The target is a pyridoxamine 5'-phosphate oxidase putative domain-containing protein from Citrifermentans.

Target sequence: MATAIPGDLIELLNDPAATKVLATVDEDGVPHLAVKQSLYVDVAGRLVYTELLESSRSNRNLVRSIWFGKSVSVIVSGAGGRSFQVKGKPVKTHISGPLFRKHYLEIRSLLGDVDVAAVWIIEPQEVIDGSYAARSAEERAKFPFFDHLDRLVKPAATAA

Starting binder sequence: MKYSDEEILDIIKNKEKLLNLYDFDHDPTSEEMINLMLDQLEQLGVDPRKYEKELRKVYYEEEEQ

In silico complex, binder last:
């Protein structure tokens, strides 16, 4: 099920100081994390990522994910405790054609004689606001008994 | 072996699905699709040579003897 990416996440993705991490899972169920600063949102609301190395674990895991319909996840974090997780699925890989050529030429203009393995399209399926403010507000609203354990922790007191 | 032969064959035989997953600016030739699938099998950690004959059957619609 596709979902919309909210405007404040789009703003964060456009911030060059934001950290963007792609999480993929290999054939043994082991997670792999890598910083992917090329991640952006296209006009259709999908995540786009340009991979330079066919041998990267992320790329190999994405091939597995697109073949077998497996999910991936992206964390985007920035200043002020802003954090979002996008869960989604790769739905298209561009290895030729206009979008591939556009990114191929852009990468070469910026970095010189480098190759491009693929341009991945990830359809977002769930967006989670991971900021402490959002998570704590949700906890207070949904789980009133969790605060109960905090009341059991008291400072050490000197007996009179 | 991380994948069964059945899992791999189910994917590589589904030409319509594969054409929807990969973007070409032209109608790809059979040889282009075969080479792509050999590359993607290597990405999966699967020996591409194990499936090359089946790939040729799928894209050339011939039974080899």
């Amino acid at each position: 099920m596709a979902t919309a990416i909210p405007g404040d996440l789009i703003e964060l993705l456009n911030d060059p100081a934001a950290t963007k991490v792609l999480a993929t899972v290999d054939e043994d169920g082991v997670p792999h994390l890598a910083v992917k600063q090329s991640l952006y949102v296209d006009v259709a609301g999908r995540l786009v990522y340009t991979e330079l190395l066919e041998s990267s674990r992320s790329n190999r895991n994405l091939v597995r994910s697109i073949w077998f319909g497996k999910s991936v996840s992206v964390i985007v974090s920035g200043a002020g405790g802003r954090s979002f997780q996008v869960k989604g699925k790769p739905v298209k890989t561009h290895i030729s054609g206009p979008l591939f050529r556009k990114h191929y030429l852009e990468i070469r203009s910026l970095l010189g004689d480098v190759d491009v393995a693929a341009v991945w399209i990830i359809e977002p399926q769930e967006v989670i606001d991971g900021s402490y403010a959002a998570r704590s507000a949700e906890e207070r609203a949904k789980f009133p008994f969790f605060d109960h354990l905090d009341r059991l922790v008291k400072p050490a007191a000197t007996a009179a | 072996m991380k994948y069964s032969d059945e899992e791999i064959l189910d994917i590589i035989k589904n030409k319509e699905k594969l054409l929807n997953l990969y973007d070409f600016d032209h109608d790809p030739t059979s040889e282009e699709m075969i080479n792509l699938m050999l590359d993607q099998l290597e990405q999966l950690g699967v020996d591409p040579r194990k499936y090359e004959k089946e790939l040729r059957k799928v894209y050339y619609e011939e039974e080899e003897q």

All structures and outcomes here are computed, not measured, so real binding may differ.

The first candidate carries L36M, and its affinity probably stays level with that of the starting design, which remains the template for further changes. In the binder's third helix, leucine and methionine both rest against the target's I95, so either flexible or branched hydrophobic packing seems acceptable here.

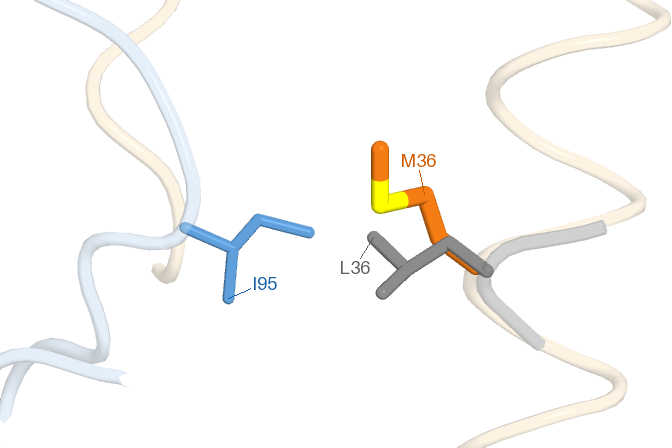
L36M beside the target's I95, with the old side chain in gray, the new one in orange and target residues in blue. These views use one predicted model apiece and draw its polar contacts as dashes; the discussion ignores those that don't recur across predictions.

With M1S, predicted affinity improves. Neither residue at the binder's N-terminus touches the target steadily, so any benefit is presumably indirect. Elsewhere, the binder's K17 now leans on the target's I66, and its D23 forms a salt bridge with the target's K92. This candidate becomes the template.

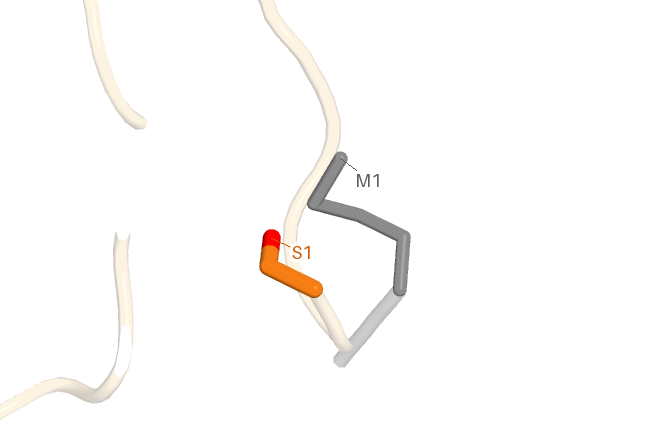
M1S, with no target residue near enough to draw.

With L18V and L36F together, modelled binding worsens. Valine in the second helix still touches the target's W67, and phenylalanine still meets the target's I95, but the binder's K17 lets go of the target's I66. Neither change can be blamed individually, and both are dropped.

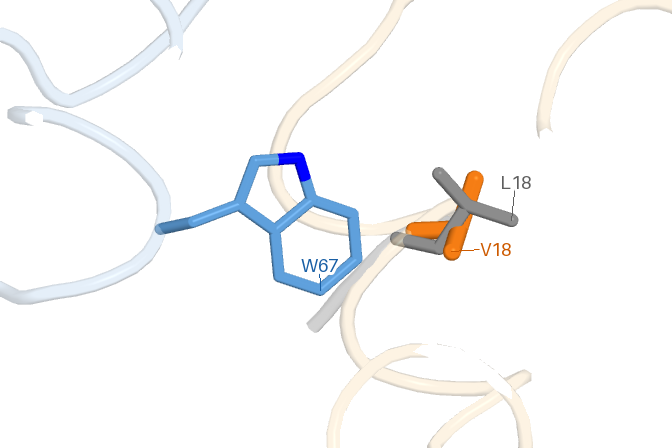
L18V beside the target's W67.

In the candidate combining L18Q and Q43M, the predicted bond with the target is weaker than the template's. Glutamine 18 places a polar group against the target's W67. Methionine 43, in the third helix, lies along the target's E54, R60 and V63, without glutamine's hydrogen bonds to E54, N59 and R60. Either change could be responsible, and neither is kept.

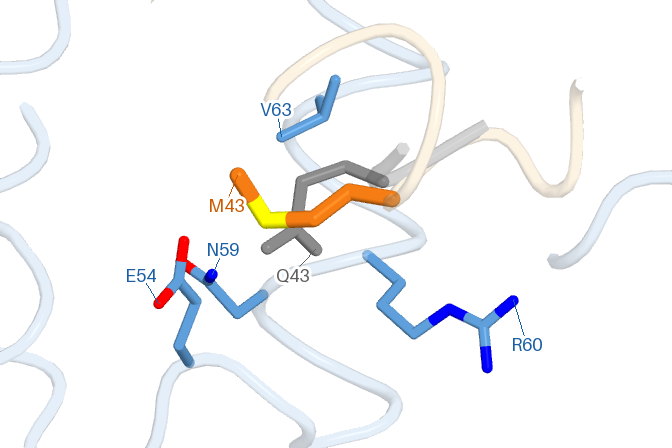
Q43M among the target's E54, N59, R60 and V63.

The L18Y candidate is expected to lose much of its affinity. Tyrosine keeps leucine's contact with the target's W67 and adds a hydrogen bond to its backbone, yet the neighboring binder residue K17 loses its hold on the target's I66 and W67. The larger ring may disturb the second helix's fit, outweighing the new bond. Leucine stays.

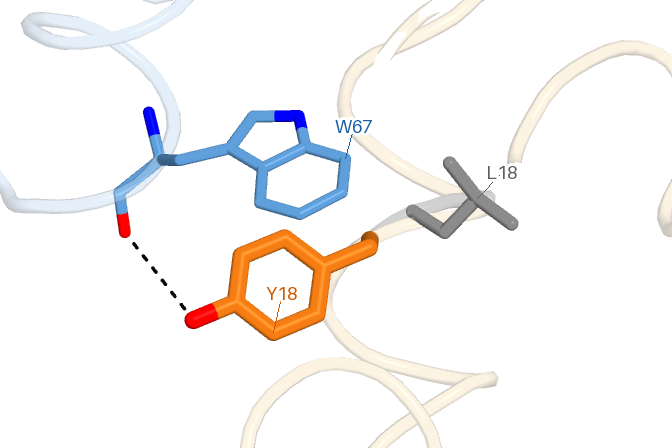
L18Y beside the target's W67.

The Q40H candidate's affinity probably rises above the template's. Glutamine in the third helix makes a hydrogen bond to the target's W67; histidine keeps it while also settling against W67 and V63. A compact, polar ring seems well suited to tryptophan, which offers both an aromatic face and a hydrogen-bonding NH. Q40H joins M1S in the template.

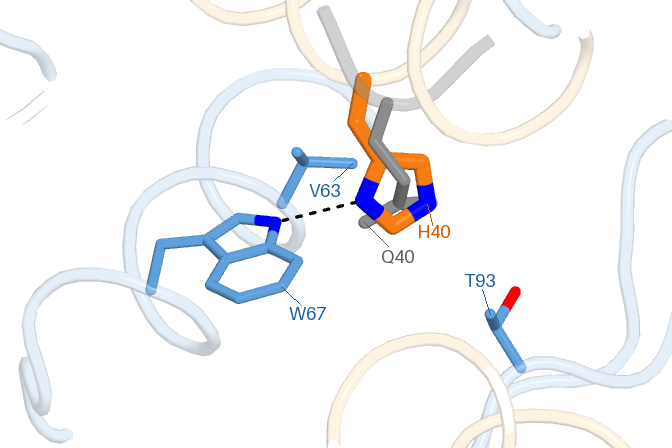
Q40H with the target's V63, W67 and T93.

After K15L, computed affinity is reduced. Neither side chain at this second-helix position makes lasting contact with the target, so the contacts offer no clear explanation. Replacing a charge with a hydrophobic group may simply suit the binder less well. Lysine stays.

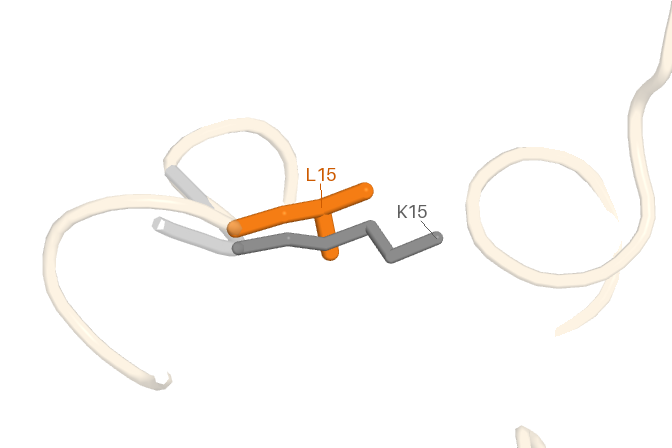
K15L, with no target residue within drawing distance.

With M37Y, predicted binding worsens sharply. Methionine in the third helix nestles against the target's W67, whereas tyrosine only grazes it, and the binder's K17 comes away from the target's I66. A rigid ring probably cannot fit the space as a flexible chain does. The change is discarded.

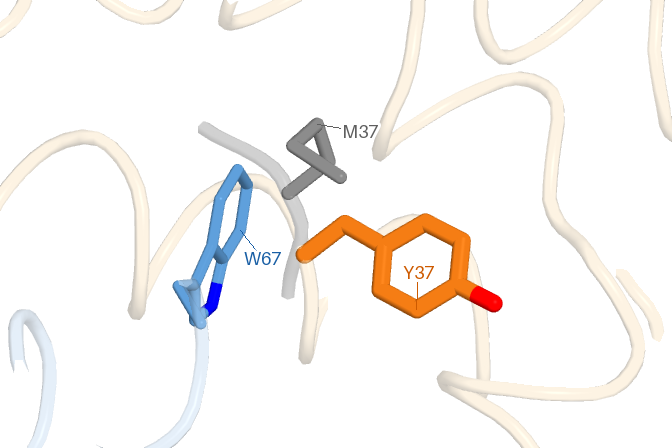
M37Y beside the target's W67.

When D23Y accompanies M37Y, the modelled bond with the target is far weaker than the template's. In the loop after the second helix, tyrosine 23 gives up aspartate's salt bridge to the target's K92, keeps contact with H94 and reaches G97 and P98. Tyrosine 37 does touch the target's W67 this time. Since M37Y alone is similarly costly, the result says little about D23Y. The template is unchanged.

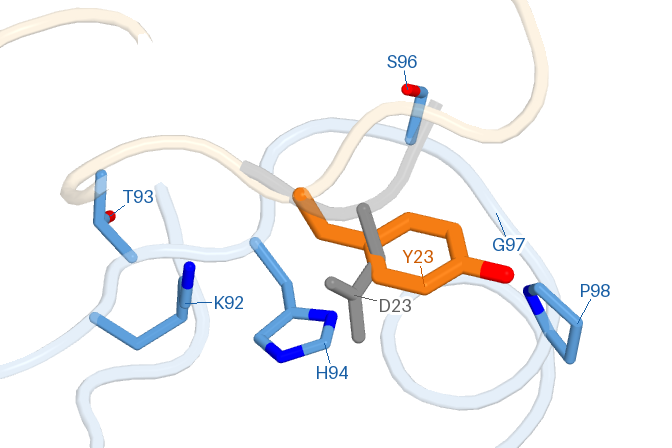
D23Y along the target's K92, T93, H94, S96, G97 and P98.

The F24Y candidate is predicted to lose affinity. Neither ring at this loop position engages the target steadily, and no other contact shifts, leaving the cost of the added hydroxyl unexplained. Phenylalanine stays.

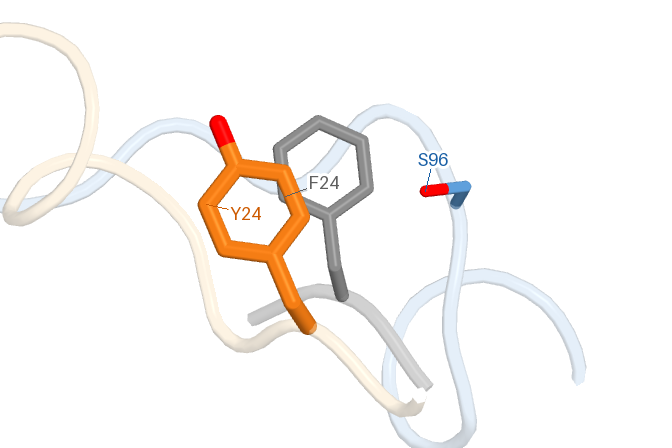
F24Y near the target's S96.

The Y22D candidate's affinity probably sinks far below the template's. Tyrosine in the same loop lies across the target's T93 and I95, while aspartate finds no stable partner. A short, charged side chain is likely a poor substitute for a broad ring over this partly hydrophobic surface, and it is not kept.

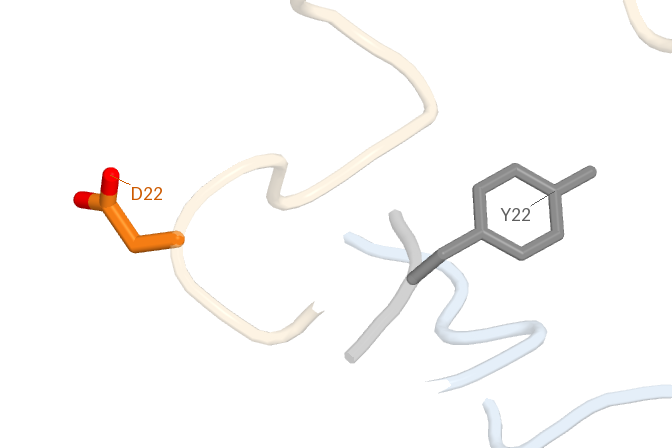
Y22D, with the old binder laid onto the new pose and no target residue near enough to draw.

After I11A, expected affinity is greatly reduced. Isoleucine in the first helix touches both W67 and F68 of the target, but alanine reaches only W67. These adjacent aromatic residues appear to need more hydrophobic bulk than a methyl group supplies. Isoleucine stays.

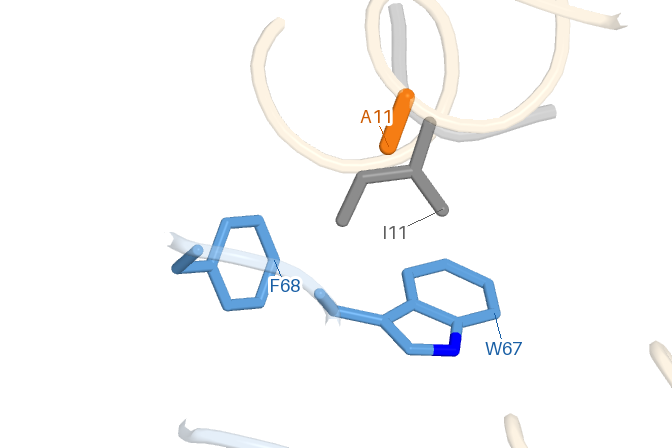
I11A beside the target's W67 and F68.

With L44Y, computed binding worsens greatly. Tyrosine in the third helix retains leucine's contacts with the target's V63 and R64 and adds W67, but the binder's K17 loses its hydrogen bond and packing with the target's I66. The extra bulk may shift how the helices sit, so touching more residues need not mean a better fit. The change is dropped.

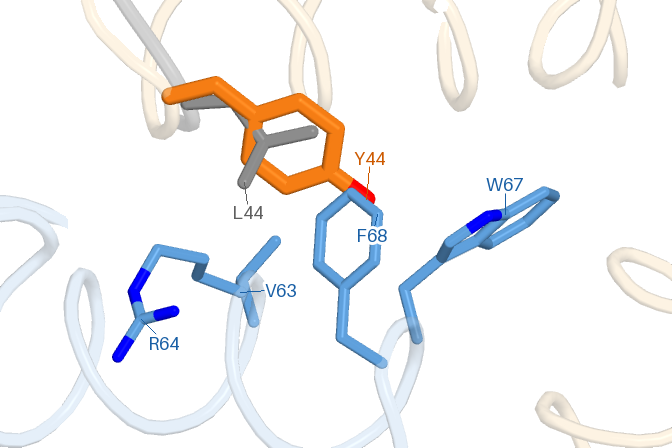
L44Y among the target's V63, R64, W67 and F68.

In the candidate with F24Y and L36A, the predicted bond with the target is weaker than the template's. Tyrosine 24 just brushes the target's S96, and alanine 36 loses leucine's now faint contact with the target's I95. F24Y alone also lowers predicted affinity, so L36A may contribute little to the loss. Neither is carried forward.

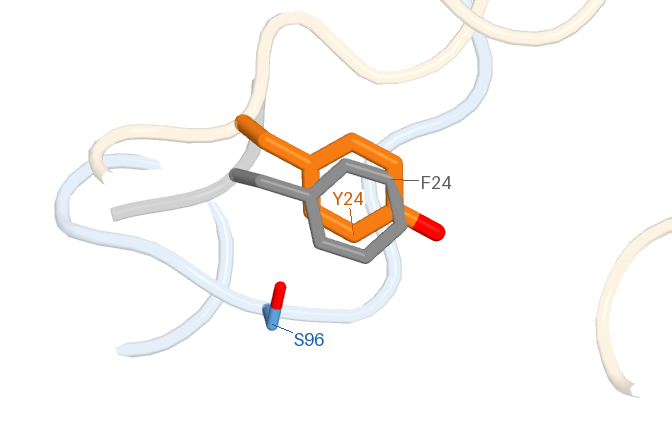
F24Y, in the candidate that also has L36A, near the target's S96.

The H40F candidate is expected to lose a great deal of affinity. Phenylalanine still sits against the target's V63 and W67 but cannot make histidine's hydrogen bond to W67, and the binder's I11 slips off the target's F68. Together with Q40H, this suggests that a ring helps here when it keeps a polar partner for the tryptophan. Histidine stays.

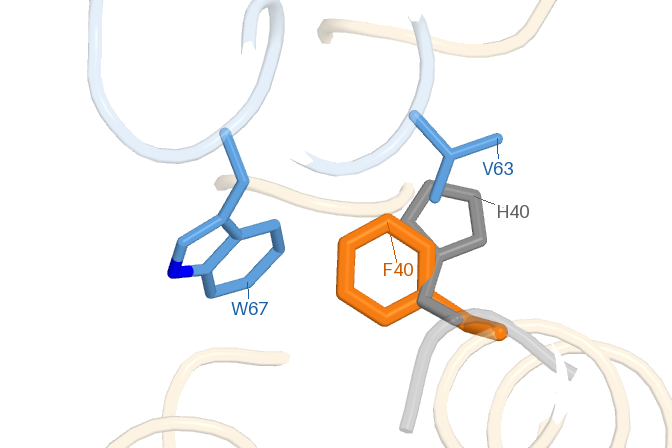
H40F beside the target's V63 and W67.

With D23Y and Q43L, affinity probably rises above the template's. Tyrosine 23 trades the salt bridge to the target's K92 for a wider footprint over H94, G97 and P98. Leucine 43 gives up glutamine's hydrogen bonds and rests against the target's E54 and R60, whose charged tips sit on nonpolar stems. The binder's L21 also settles against the target's K92 and T93. Better packing plausibly repays the lost polar bonds, though neither change is tested alone. Both enter the template.

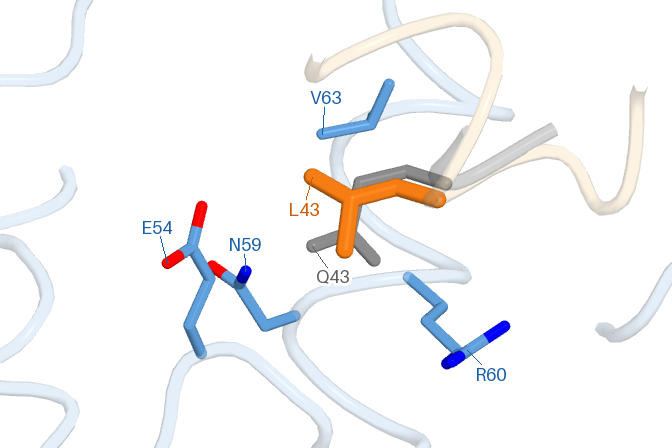
Q43L among the target's E54, N59, R60 and V63.

After N14M and K17M, predicted affinity is greatly reduced. In the template, N14, in the loop before the second helix, touches the target's W67, while K17 lies against the target's I66 and W67 and makes a hydrogen bond to the I66 backbone. Methionine's side chain could not supply that bond, but the candidate has no reliable modelled placement, so its contacts and the cause remain uncertain. Both changes are dropped.

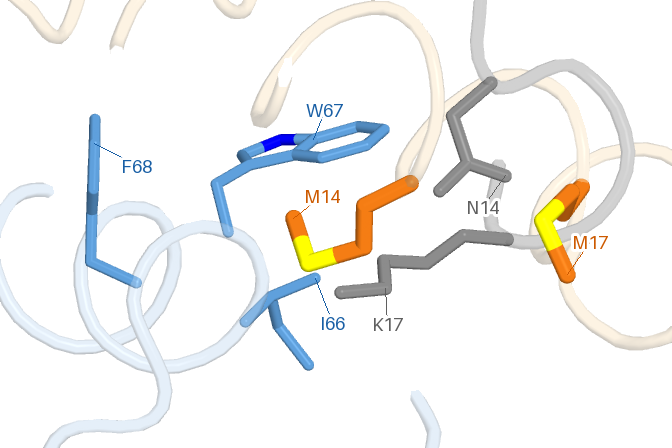
N14M and K17M, laid onto the earlier design's pose, with the target's I66, W67 and F68.

With Y3F, modelled binding worsens sharply. Both rings in the binder's N-terminal loop meet the target's F68, but phenylalanine lacks tyrosine's hydrogen bond to the target's R64. The binder's K2 also loses its contact with the target's E27 and its salt bridge to D28. The hydroxyl probably anchors this whole end of the chain, and tyrosine stays.

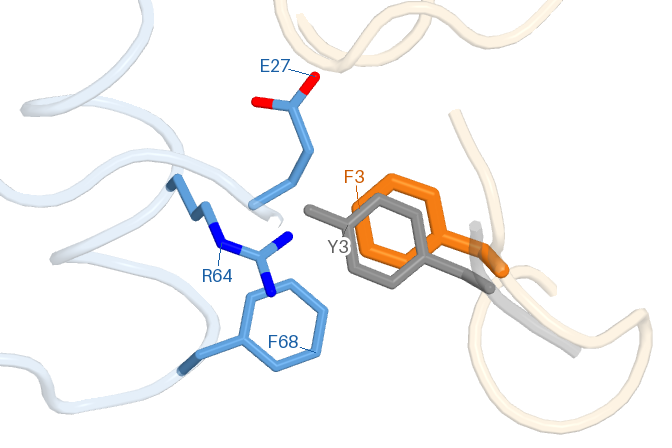
Y3F with the target's E27, R64 and F68.

The best design overall carries M1S, D23Y, Q40H and Q43L. It has a confidently modelled interface and is predicted to bind far better than the starting design.

Final binder sequence: SKYSDEEILDIIKNKEKLLNLYYFDHDPTSEEMINLMLDHLELLGVDPRKYEKELRKVYYEEEEQ

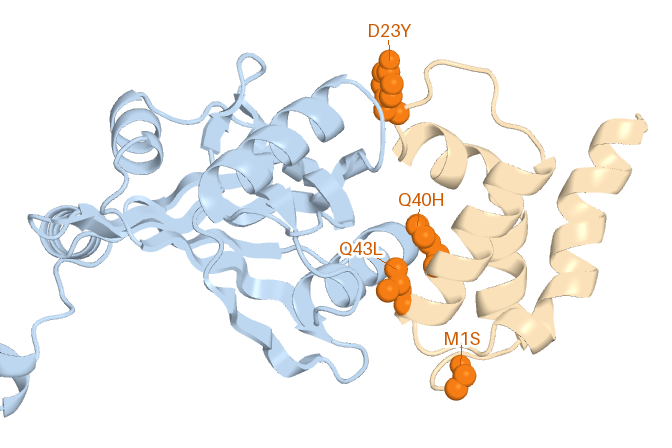
The final complex, with the target in pale blue, the binder in pale orange and side chains that differ from the start as orange spheres.

The predictions favor a binder that closely surrounds the target's W67 and its neighbors V63, I66 and F68. On the binder, that means medium-sized hydrophobic side chains at I11, L18, M37 and L44, and a ring that can hydrogen bond at H40. Y3 needs its hydroxyl for the target's R64, and N14 and K17 are best retained, although they are only tested together.

Along the target's K92 to P98 stretch, the predictions favor the backbone hydrogen bonds of the binder's N20 and L21, a broad ring at Y22, and tyrosine at 23 when paired with leucine at 43 against the target's E54 and R60. Binder position 36 accepts leucine or methionine. The changes to avoid are tyrosine at 18, 37 or 44, shrinking I11, aspartate at 22, and removing the polar groups at 3 or 40. Even without steady target contacts, the binder's S1, K15 and F24 are preferred over the alternatives tried.